# Designing a minibinder against a Pediococcus ethanolidurans DUF2785 protein

This site asks a binder to cover exposed leucine and aromatic side chains while accommodating the charged groups scattered among them. Burying hydrocarbon is generally favorable, but stripping water from a charge is costly unless a partner takes its place. The target is a DUF2785 domain-containing protein from Pediococcus ethanolidurans, and the binder is a 74-residue design with three helices.

Target sequence: MVHEKTLDLTNEDFDFMLAHIGDPDPKLRDETIYILFCRLFLENGGCLTREKAKLIVNKTLKHDRLFEGIEASEPNDLVFTRTFTALLYCIFLDVDTKENYQGFLSALQRKQLLDDAVLYLQKERDYRGFVIDKGWAHAPAHGGDFLDQAANHPQFGKTRVHDALKSLQTIILNVKTVFVADEESRFDNCIVAMLENEWLTGNQLVEWADKIDQRNAKLSFRDPLFLPRMHTWHVFLKSVYFKIKAKKLDDQVFASYIENILEQYYLQNGFI

Starting binder: MEEMSLEEQLSDLSEQLSAAISNPDDPEEIVALLQALSELIEELSKQSGSKSRSSGGDRRSVERLERRSSSGFR

Structures and binding outcomes here are all computed, not measured. Each round is compared with the parent sequence, meaning the best design up to that point, and substitutions are always in the binder.

1. As a variant of the starting sequence, P27V+S61R is predicted to be a stronger binder. In helix 3, S61 hydrogen bonds to target K98, whereas R61 forms a salt bridge with target D94 and lies against K98 despite their like charges. In helix 2, P27 has no steady contact, and V27 just grazes target L28. The salt bridge is a plausible contributor, but this round cannot separate the two substitutions. Both carry forward.

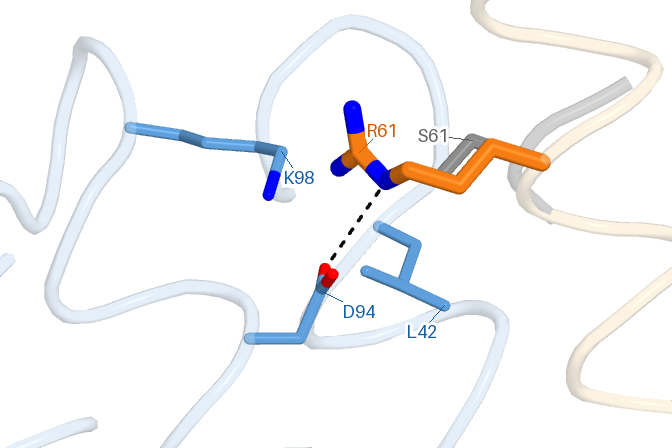
S61R near target L42, D94 and K98, with the old side chain gray, the new one orange and target residues blue. The close-ups each come from a single predicted structure, whose polar contacts are dashed; only those that persist from model to model count as bonds in the text.

2. Engineered into the parent sequence, S18M+I41V is predicted to loosen binding greatly. In helix 1, S18 hydrogen bonds to target D13, while M18 instead rests against target T10 and E12. In helix 2, V41 keeps the isoleucine's contacts with target R39 and L40 but trades E43 for C47. Replacing a hydrogen bond with nonpolar bulk beside acidic residues may be costly, as may shortening residue 41. Neither substitution is kept.

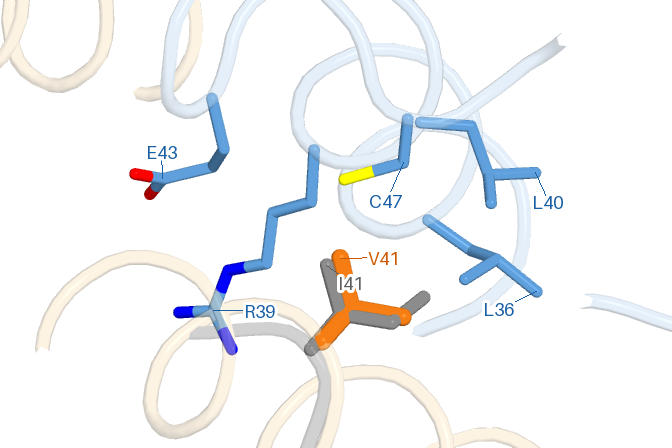
I41V beside target L36, R39, L40, E43 and C47.

3. The R61L variant's modelled engagement with the target fades. Leucine loses the salt bridge to target D94 and only brushes D94 and K98. Since it also removes the like-charge pairing with K98, the arginine's favorable contacts appear to outweigh that repulsion. R61 stays.

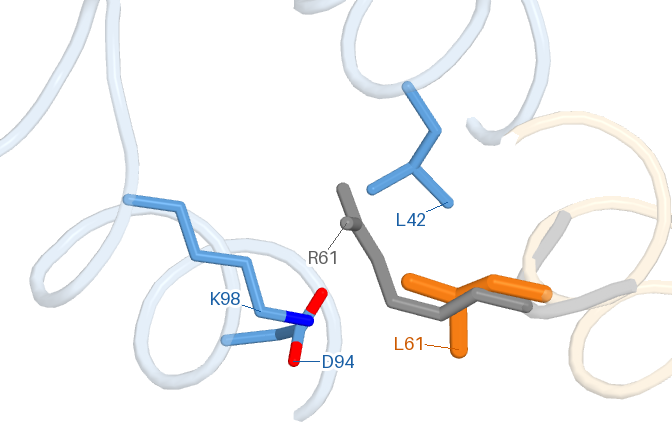
R61L beside target L42, D94 and K98.

4. For V31A, we'd expect binding to be stronger than the parent sequence's. V31 in helix 2 sits against target K27 and L28, while alanine only skims L28 and T32. The surrounding contacts rearrange: binder V27 and L34 gain target F16, binder I21 gains target E12, and binder L34 and Q35 stop packing against target T32. The smaller side chain may let the helix settle toward the aromatic ring of F16. A31 joins the parent sequence.

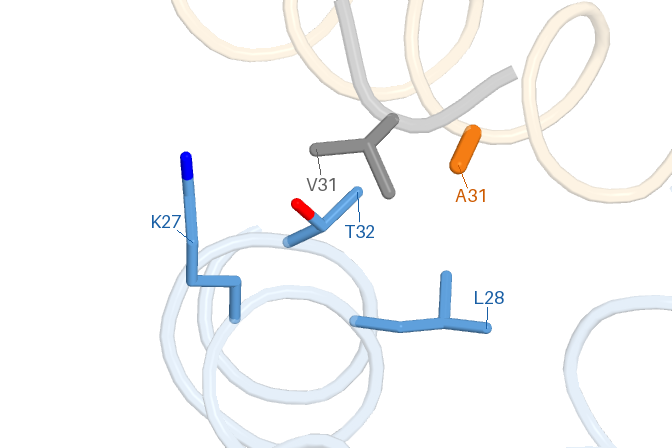
V31A with target K27, L28 and T32.

5. The Q35Y+E66T variant is a stronger binder than the parent sequence in the prediction. Q35 in helix 2 hydrogen bonds to target T32, and tyrosine packs against that residue instead. In helix 3, T66 retains contact with target C38 but gives up the glutamate's contact with I35, its salt bridge to R39 and its proximity to the like-charged E43. Binder E39 now pairs with target R39, which may compensate. Either substitution could account for the gain, and both carry forward.

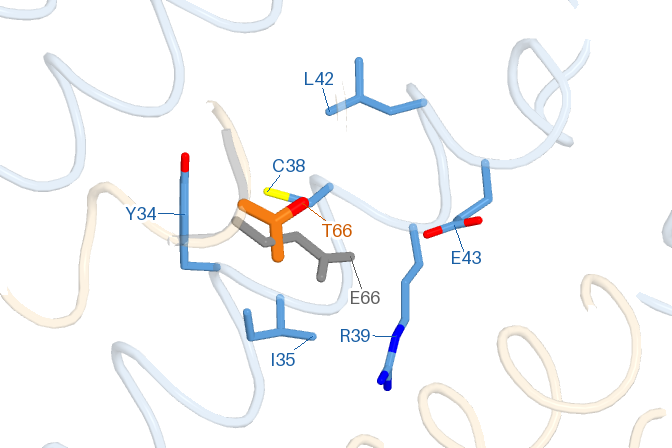
E66T among target I35, C38, R39 and E43.

6. Introducing S45G+S54I loosens computed binding. S45 in helix 2 hydrogen bonds with target N44, including through backbone, whereas glycine makes only glancing contact with target E43 and N44. Loop position 54 has no steady contact before or after, and binder R68 loses its salt bridge to target D145. Lost hydrogen bonding and glycine's poor helix propensity are reasonable suspects, though S54I cannot be excluded. The parent sequence stands.

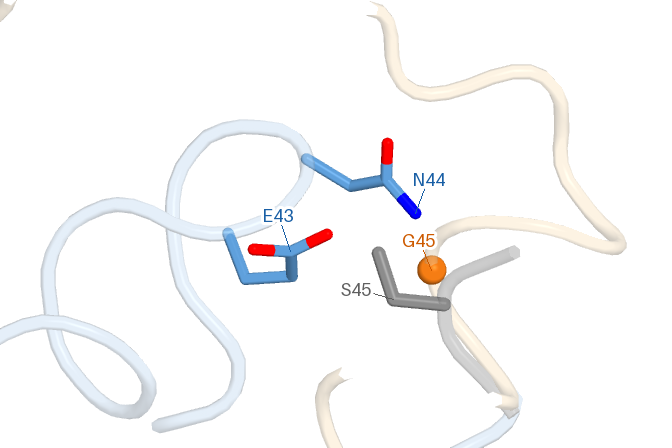
S45G next to target E43 and N44.

7. With D58N+S71A, predicted engagement remains steady. Neither aspartate nor asparagine at position 58 in helix 3 holds a target contact. Loop residue 71 moves from target W136 to D30, and binder T66 loses target C38, with no evident net effect. The pair is not adopted.

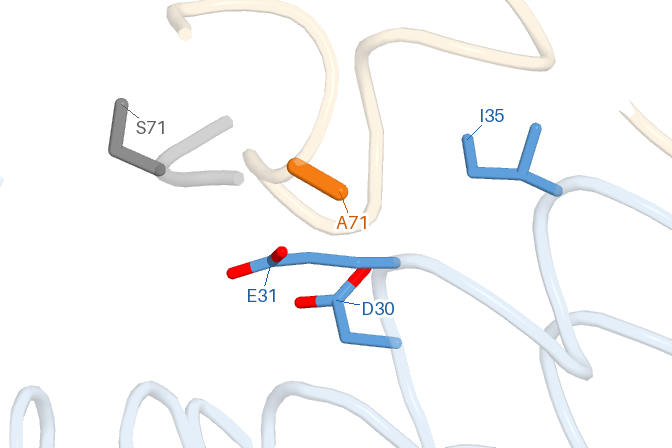
S71A near target D30, E31 and I35, with the old binder overlaid on the new pose.

8. For S71A alone, we'd expect binding on par with the parent sequence's. The serine's contact with target W136 disappears, and this time alanine finds no consistent partner. That suggests the contact contributes little. The parent sequence keeps S71.

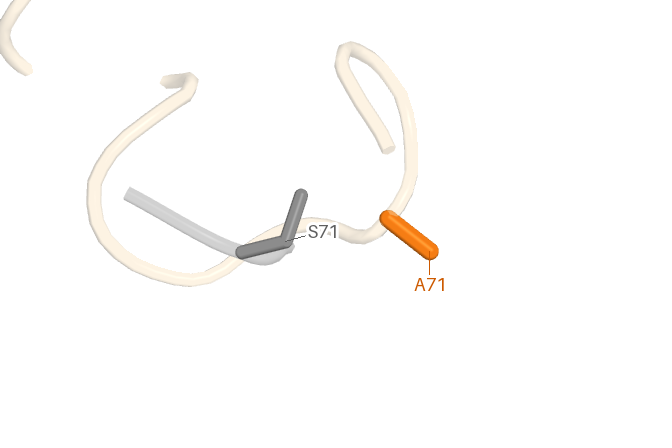
S71A with the old binder overlaid on the new pose and no target residue close enough to draw.

9. As a variant of the parent sequence, I21R+L37I is modelled as an equally effective binder. I21 in helix 1 lies against target E12 and F16. Arginine instead hydrogen bonds to target T10 and the D8 backbone, and forms a salt bridge with D13. In helix 2, L37's packing against target L9 gives way to a faint touch on L7, and binder L34 loses target M17. The polar gains may only repay desolvation and lost packing. Neither substitution is retained.

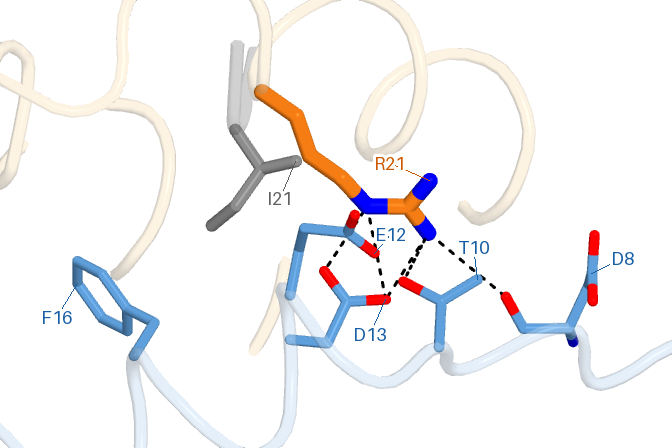
I21R with target D8, T10, E12, D13 and F16.

10. Engineered into the parent sequence, S70D preserves predicted binding. This loop serine scarcely reaches target D30 and W136. Aspartate rests against W136 with a backbone hydrogen bond, hydrogen bonds to target H138 and forms a salt bridge with target R186. The richer contacts do not explain the flat result, although the cost of desolvating a carboxylate might. S70 stays.

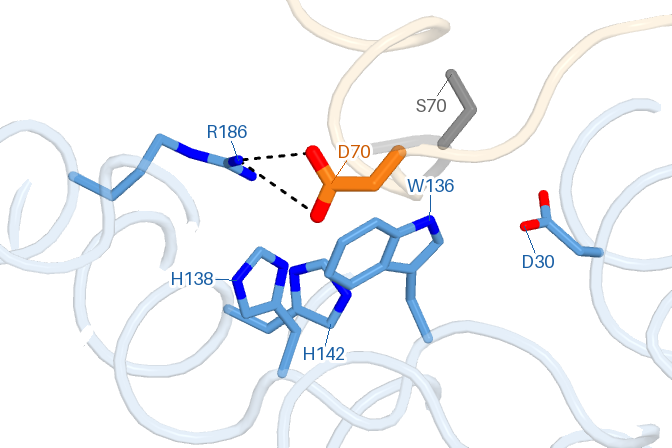
S70D among target D30, W136, H138, H142 and R186.

11. The L37I+D58N variant's computed engagement holds steady. I37 only grazes target L7 and L9, where leucine sits against L9, and position 58 again has no stable partner. Elsewhere, binder E7 and I41 gain target T6 and R39 respectively, while binder T66 loses target C38. Together with round 9, this suggests position 37 tolerates either isomer. The parent sequence is unchanged.

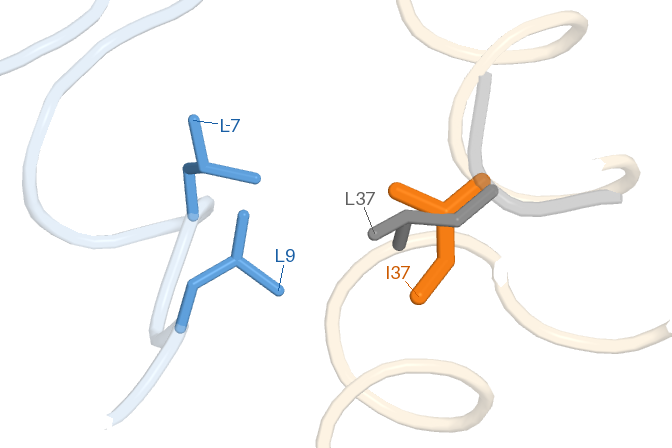
L37I beside target L7 and L9.

12. For E42H+S70A, expected binding matches the parent sequence's. E42 in helix 2 forms a salt bridge with target R39 but sits near the like-charged target E43. Histidine gives up the bridge, contacts both residues and hydrogen bonds to E43, plausibly an even trade. A70 keeps only the serine's light touch on target D30. Neither carries forward.

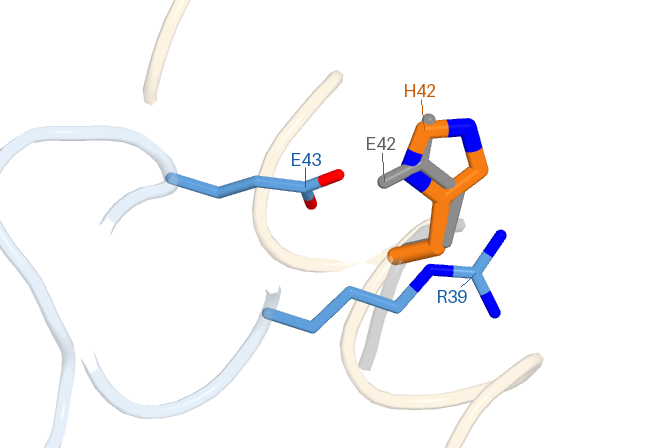
E42H with target R39 and E43.

13. L10M+L65F is predicted to bind as effectively as the parent sequence. M10 in helix 1 covers target T6 and L7, just as leucine does. In helix 3, F65 keeps the backbone hydrogen bond to target Y34 and the contacts with L42 and D94, and also reaches C90 and I91. Losses elsewhere may offset the extra packing, including binder R68's salt bridge to target D145 and binder S45's backbone hydrogen bond to target N44. The pair is set aside.

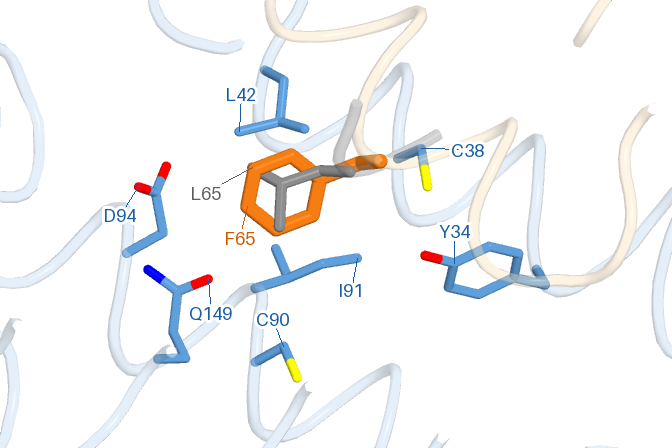
L65F among target Y34, L42, C90, I91 and D94.

14. Introducing L10M+E42K preserves modelled binding. M10 again matches the leucine's contacts. K42 still lies along target R39, but the salt bridge becomes a like-charge pairing. Relief of the glutamate's repulsion with target E43 may compensate, which would also fit the histidine result. The parent sequence is retained.

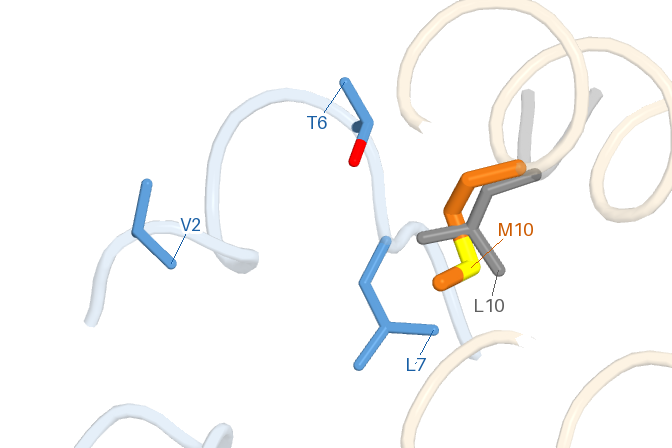
L10M near target V2, T6 and L7.

The best design overall comes from round 5 and carries P27V+V31A+Q35Y+S61R+E66T. It is predicted to bind far better than the starting design, and its interface is modelled with confidence.

Final binder: MEEMSLEEQLSDLSEQLSAAISNPDDVEEIAALLYALSELIEELSKQSGSKSRSSGGDRRRVERLTRRSSSGFR

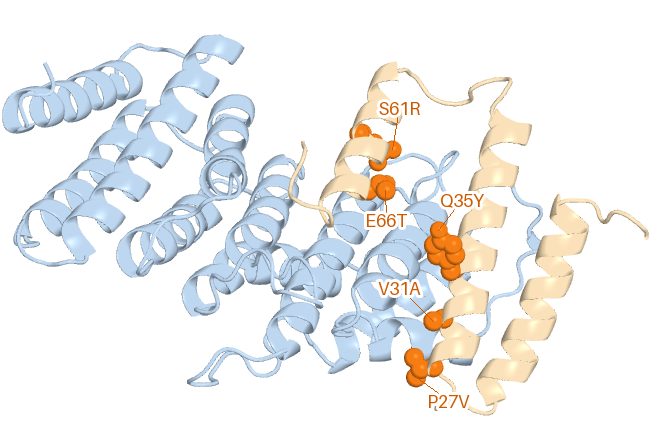
The final complex, with the target pale blue, the binder pale orange and side chains that differ from the start as orange spheres.

The predictions favor nonpolar coverage of the target's N-terminal region. Binder L10, L37 and I41 cover the patch around target L7 and L9, while binder I21, V27, I30 and L34 gather around target F16. Alanine is preferred to valine at binder position 31, and Y35 with T66 is favored as a pair.

Among the polar contacts, the clearest preference is for arginine over leucine at binder position 61, facing target D94. The favored model also pairs binder E39 with target R39, binder S45 with target N44, and binder R68 with target D145, although those pairs are never tested in isolation. Binder positions 10, 21, 37, 42, 58, 65, 70 and 71 accept the substitutions tried without a predicted gain, even where contacts are added. The changes to avoid are R61L and the combinations S18M+I41V and S45G+S54I, each of which removes a salt bridge or hydrogen bonding and weakens predicted binding.